# Editing a nanobody against UPF0738 protein BpOF4_01860

The nanobody covers a surface of UPF0738 protein BpOF4_01860 where strands meet short helices and loops, mixing hydrophobic side chains with polar and charged ones. All structures and binding effects here are inferred by computation, not observed.

Target sequence, possibly one domain of the protein: MKKLNVLEITKNSEGYAAACEHTFTQDEIKGIKAGERMLVDSDGLALIYIIEDDEQFYYVSFGQNTWPMLDEAYKTETPLILEFDSNHTLELVQLHAELDFLLENIEGNSNYGEELETAVCEVFKKTV

Starting nanobody: QVQLVETGGGLVQAGGSLRLSCAASGRTFPLYNIAWFRQAPGTEREFVALIGPFGNTNYADSVKGRFVISRDNDKNMAYLQMNSLKSEDTAIYYCGALRSFPVKGGVPVSQVDYWGQGTQVTVSS

Here is the predicted structure of the unmutated complex.
Amino acid sequence: MKKLNVLEITKNSEGYAAACEHTFTQDEIKGIKAGERMLVDSDGLALIYIIEDDEQFYYVSFGQNTWPMLDEAYKTETPLILEFDSNHTLELVQLHAELDFLLENIEGNSNYGEELETAVCEVFKKTV
Amino acid sequence: QVQLVETGGGLVQAGGSLRLSCAASGRTFPLYNIAWFRQAPGTEREFVALIGPFGNTNYADSVKGRFVISRDNDKNMAYLQMNSLKSEDTAIYYCGALRSFPVKGGVPVSQVDYWGQGTQVTVSS
């Protein structure tokens, strides 16, 4: 499985936690590391965080329903933690810097598509 | 971290076709946008085509409908299929890897993180 959909982001006393769908075994989770890189999925209207093991990359997909909480974590510079289950988590390091780069690149850039640009601006940046 | 090598250039008659390949080294190739640029003698390097990690594409107006960009992330390859070639397509063609899409209507070469060495395409009448 290459894509992990984030179901929701919740705020708790330790920061923000992202719950995701996955089919990893416990041994596979041990080998997963934060990739420190974000991408845009224009057609899927999603922001992607890369995680990896020694063999491949996996795509953690932040769909539009997760963007309000993602923006809150971004603007407060609070860590976002990917939760595989109650005992296995991964901090998404460099998320704030990578998201900042994406948001700057999307602004005014119709090559991402008008639908994505508009949706991003409505949540992450105020429309004047 | 990414090294790029273009192949498939050569001499071709106007109206003909040619397929360029861009072979990449480095495990991060699937994470990059891949673009083809070209440069004719005495001109600036100009944008030709772009493909994202998820397969979305953009083309310069001068090549729309004639050129097709594609990629194979499993093989670390990108391709440019060039059809209905014209003499004005004569140039050195470069593949590049970049984190962001070029701005529509402009092709800032400064956004490319890694360049290949280029391959010559010559279209004769």

Numbering runs sequentially along each chain, without an antibody scheme. Every edit is in the binder, and each variant is compared with the parent sequence, the best design so far.

## R27V and F101T

What happens with smaller residues in both CDR1 and CDR3? Predicted affinity decreases sharply, and no reliable pose emerges. The parent's Arg27 forms a salt bridge with target Glu52, while its Phe101 rests on target Asn111. Valine cannot supply that charge, nor threonine that broad surface, but either loss could be responsible.

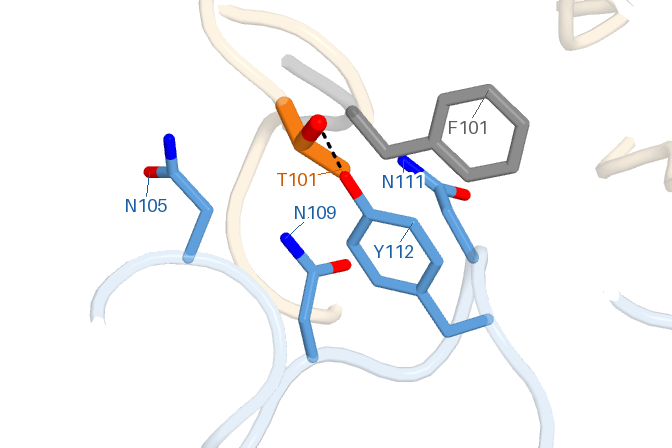
F101T near target Asn109 and Asn111, with the old side chain gray, the new one orange and target residues blue. These views use one predicted model apiece and draw its polar contacts as dashes; a bond that most other predictions lack is treated as absent in the text.

## N56H

Does histidine suit this CDR2 position? The edit is predicted to strengthen binding greatly and joins the parent sequence. Asn56 only grazes the target, whereas His56 lies against target Ser42 and Asp43 and hydrogen-bonds to Asp43 and the Asn111 backbone. The larger polar ring probably bridges a gap that asparagine leaves open.

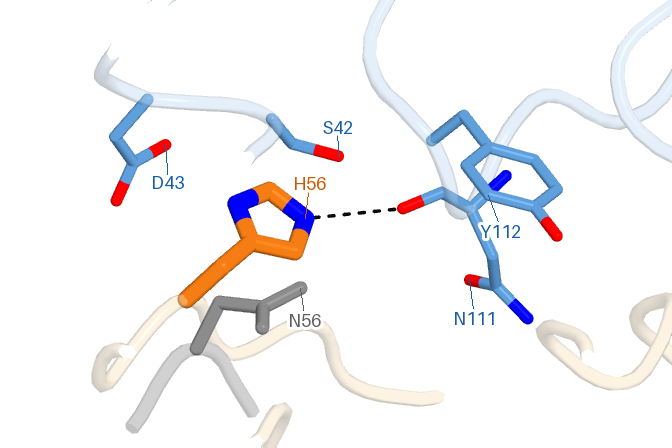
N56H with target Ser42, Asp43 and Asn111.

## F54E, N58L and F101N

Can two aromatic residues turn polar while an asparagine turns hydrophobic? The variant ranks far worse, with no dependable pose. The parent's Phe54 covers target Leu39, Ile48 and Tyr59 beside Asp41, a plausibly hostile setting for glutamate. Leu58 also cannot keep Asn58's side-chain hydrogen bond to target Asn111, and Asn101 lacks a ring, so blame is uncertain.

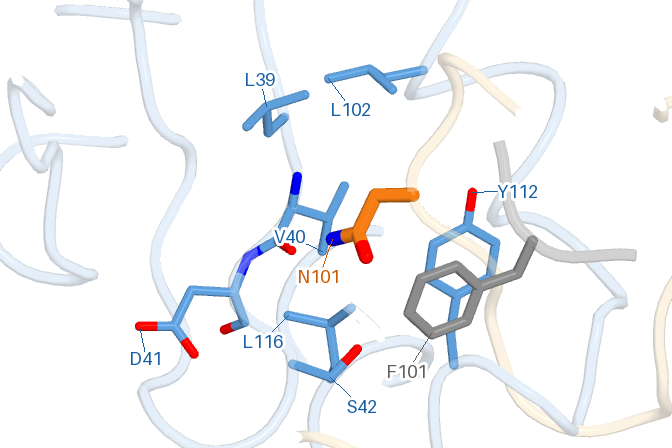
F101N laid onto the parent's pose, near target Leu39, Leu102 and Tyr112.

## L31I, P102Y and K104Y

What about an isomer in CDR1 and two tyrosines in CDR3? The predicted effect is strongly negative. Ile31 keeps target Phe57 but trades Ile50 and Tyr59 for Leu39. Tyr102 preserves proline's backbone hydrogen bonds, while Tyr104 loses lysine's contact with target Asn111. Either loop may fit less well.

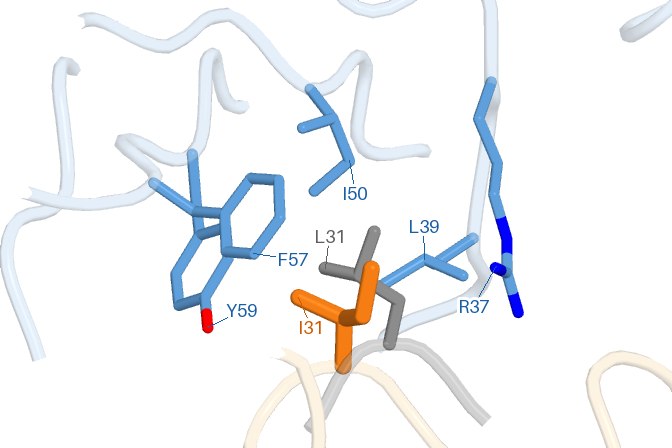
L31I among target Leu39, Ile50, Phe57 and Tyr59.

## G52L and V103P

How do added bulk in CDR2 and proline in CDR3 fare? Predicted affinity increases, and both edits are carried forward. Leu52 reaches target Tyr112, where glycine had no stable contact. Pro103 makes backbone hydrogen bonds to target Asn109 and Asn111, which valine only brushed. New packing, a stiffer loop or both may help.

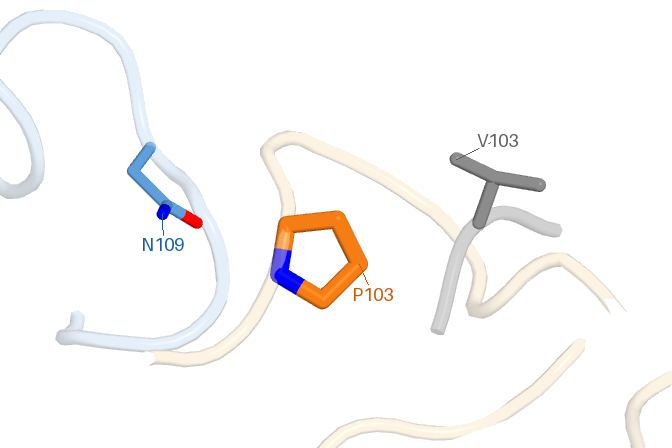
V103P near target Asn109, with the old binder laid onto the new pose.

## V107F

Does a larger side chain later in CDR3 matter? Predicted affinity is essentially unchanged, so the parent sequence stands. Neither valine nor phenylalanine holds a contact with the target, and the extra surface apparently goes unused.

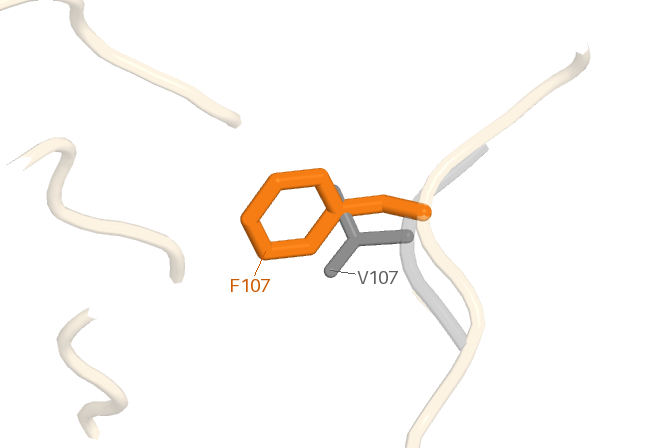
V107F, with no target residue close enough to draw.

## N33D

What does a negative charge do here in CDR1? It is predicted to weaken binding. Neither Asn33 nor Asp33 touches the target consistently, so the contacts leave this unexplained.

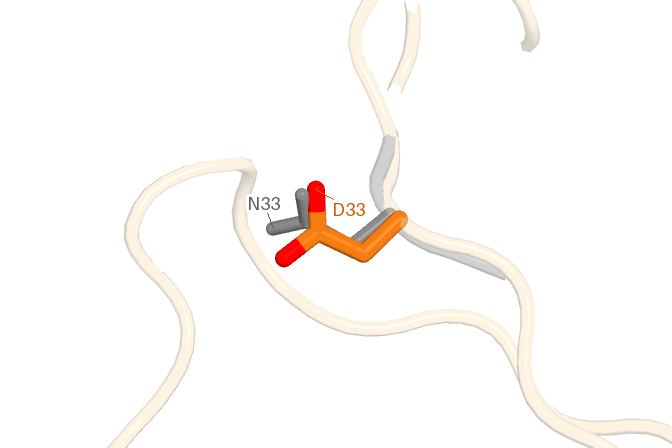
N33D, with no target residue within drawing range.

## F54Y, H56K and K104Q

Can three positions take related side chains? This variant ranks much worse. Tyr54 loses target Met1, Lys3 and Leu39. Lys56 keeps only target Tyr112, giving up histidine's hydrogen bonds to Asp43 and the Gly113 backbone. Gln104 scarcely reaches the target. The CDR2 losses are plausible causes, though neither is isolated.

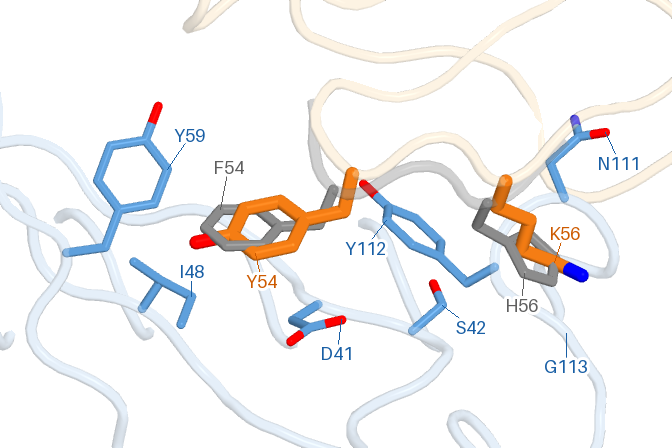
F54Y and H56K with target Asp41, Ser42, Tyr59 and Tyr112.

## P108G

What if glycine replaces this CDR3 proline? The predicted effect is neutral, and the edit is not kept. Neither residue engages the target steadily, and any added flexibility seems to matter little.

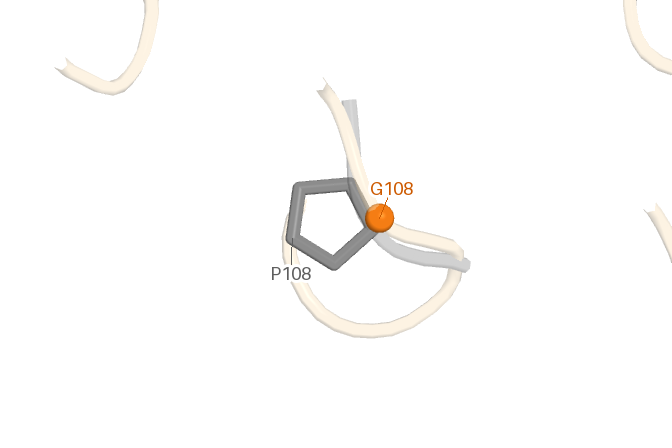
P108G, with no target residue near enough to show.

## F54Y and R99I

How does Tyr54 fare alongside isoleucine in CDR3? Predicted affinity decreases. Ile99 retains arginine's backbone hydrogen bond to target Arg37, but Tyr54 again loses target Lys3 and Leu39. Its hydroxyl may shift the ring on this largely hydrophobic patch, although Ile99 could also contribute.

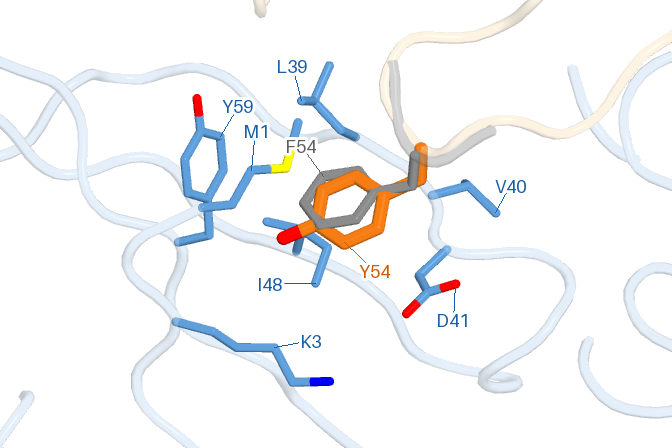
F54Y with target Leu39, Asp41, Ile48 and Tyr59.

## L50F, R99K and K104G

What follows from enlarging one side chain, shortening another and removing a third? The combination is predicted to weaken binding. Phe50 meets target Asn111 as leucine does, but Lys99 puts a positive charge beside target Arg37. Gly104 bonds to the target's Gly108 backbone while shedding lysine's contacts, and binder Pro102 loses contacts too. Repulsion and a shifted CDR3 are both possible causes.

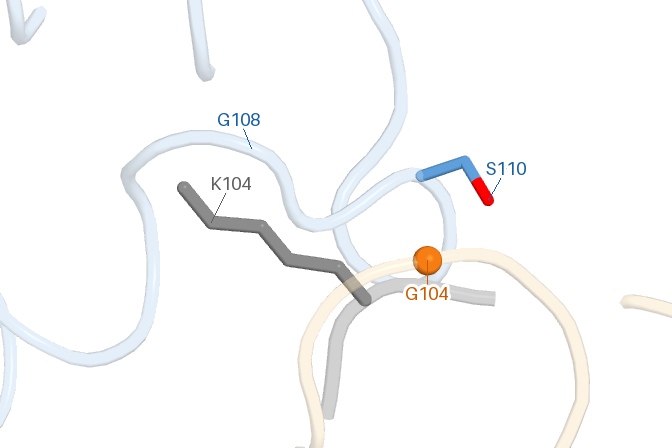
K104G near target Gly108 and Ser110, with the old binder laid onto the new pose.

## L31Y

Is there room for a ring at this CDR1 position? Predicted affinity decreases steeply. Tyr31 keeps leucine's partners, target Ile50 and Phe57, and adds Arg37, so lost contacts do not explain the result. Since isoleucine also appears in a poorer variant, the site may prefer leucine's particular shape.

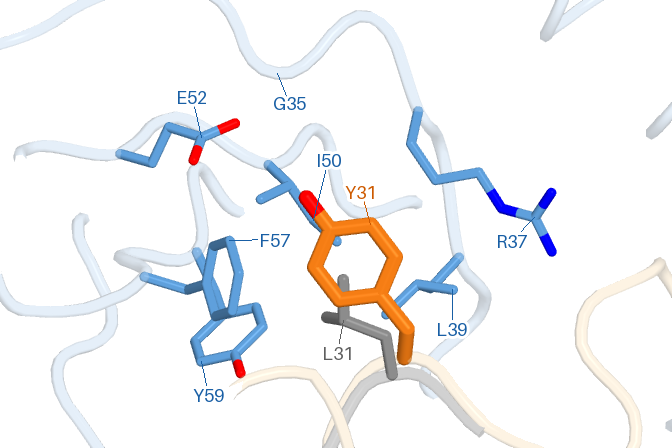
L31Y with target Arg37, Ile50 and Phe57.

## K104Q

What does glutamine do here by itself? The variant ranks about the same and is set aside. Gln104 still touches target Asn109 but loses lysine's hydrogen bonds to the target's Glu104 and Glu107 backbones. Those bonds appear dispensable, which points to CDR2 as the likelier problem in the F54Y, H56K and K104Q variant.

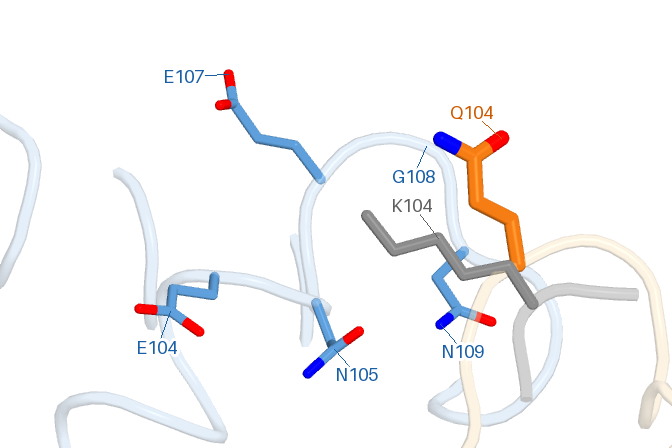
K104Q with target Glu104, Glu107 and Asn109.

## R99W, F101Y and V109E

How does CDR3 take tryptophan, tyrosine and glutamate together? The predicted effect is positive, and all three enter the parent sequence. Trp99 keeps the backbone bond to target Arg37 and lies against it without a competing charge. Binder residue 101 moves from target Phe101 and Asn105 toward Leu39, Val40 and Tyr112, keeping Leu102 and hydrogen-bonding to the Val40 backbone. Residue 109 has no stable contact before or after. The rings are likely contributors, but neither is tested alone.

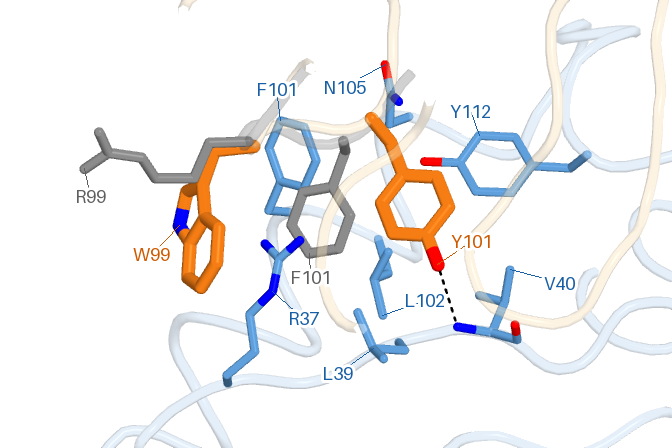
R99W and F101Y with target Arg37, Leu39, Val40 and Tyr112.

## H56N, W99K and K104S

Can polar side chains without rings serve at these positions? The variant is predicted to weaken binding substantially. Asn56 and Ser104 form new hydrogen bonds, but histidine's packing on target Ser42, Tyr112 and Gly113 disappears, as does tryptophan's on Arg37. Binder Tyr101 also loses target Val40. Reversing N56H probably accounts for part of the drop.

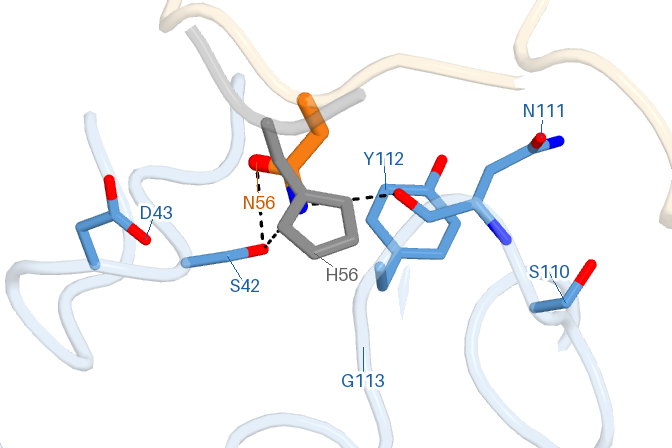
H56N with target Ser42, Asn111 and Tyr112.

## P30A, L31F and L52I

What do three hydrophobic swaps across CDR1 and CDR2 achieve? The variant ranks far worse. Ala30, like proline, hardly meets the target, while Ile52 sits more firmly on target Tyr112. Phe31 keeps target Ile50 and Phe57 but loses the backbone bond to Arg37, and binder Tyr101 loses its bond to target Val40. This fits a preference for Leu31 without isolating it.

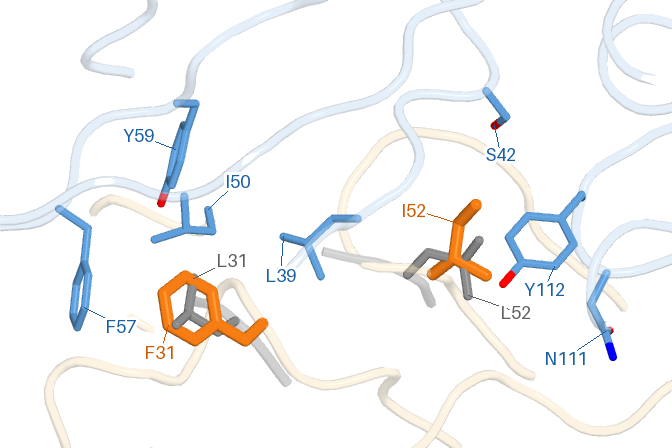
L31F and L52I with target Ile50, Phe57 and Tyr112.

## What the target favors

The best design carries G52L, N56H, R99W, F101Y, V103P and V109E. It has a confidently modelled interface and ranks far better than the start.

Final nanobody: QVQLVETGGGLVQAGGSLRLSCAASGRTFPLYNIAWFRQAPGTEREFVALILPFGHTNYADSVKGRFVISRDNDKNMAYLQMNSLKSEDTAIYYCGALWSYPPKGGVPESQVDYWGQGTQVTVSS

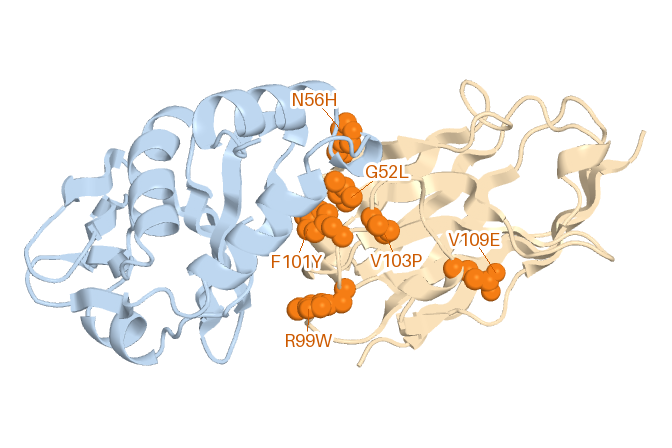
The final complex, with the target pale blue, the binder pale orange and the changed side chains as orange spheres.

The predictions favor hydrophobic cover for the target's strands: binder Leu31 on Ile50 and Phe57, and binder Phe54 on Leu39, Ile48 and Tyr59. Binder Arg27 supplies a positive partner for target Glu52, and His56, the clearest single gain, sets a polar ring between target Ser42 and Tyr112.

In CDR3, they favor a combination of Trp99 against target Arg37, Tyr101 reaching the target's Val40 backbone, and prolines at 102 and 103, whose backbones bond to target Asn105, Asn109 and Asn111. Binder positions 104, 107 and 108 each tolerate the single edit tried.

The predictions argue against tyrosine at binder position 31, aspartate at 33 and asparagine at 56. Less certainly, since these come from combined edits, they also discourage other replacements for Leu31, polar groups at 54, small residues at 101 and lysine at 99 beside target Arg37.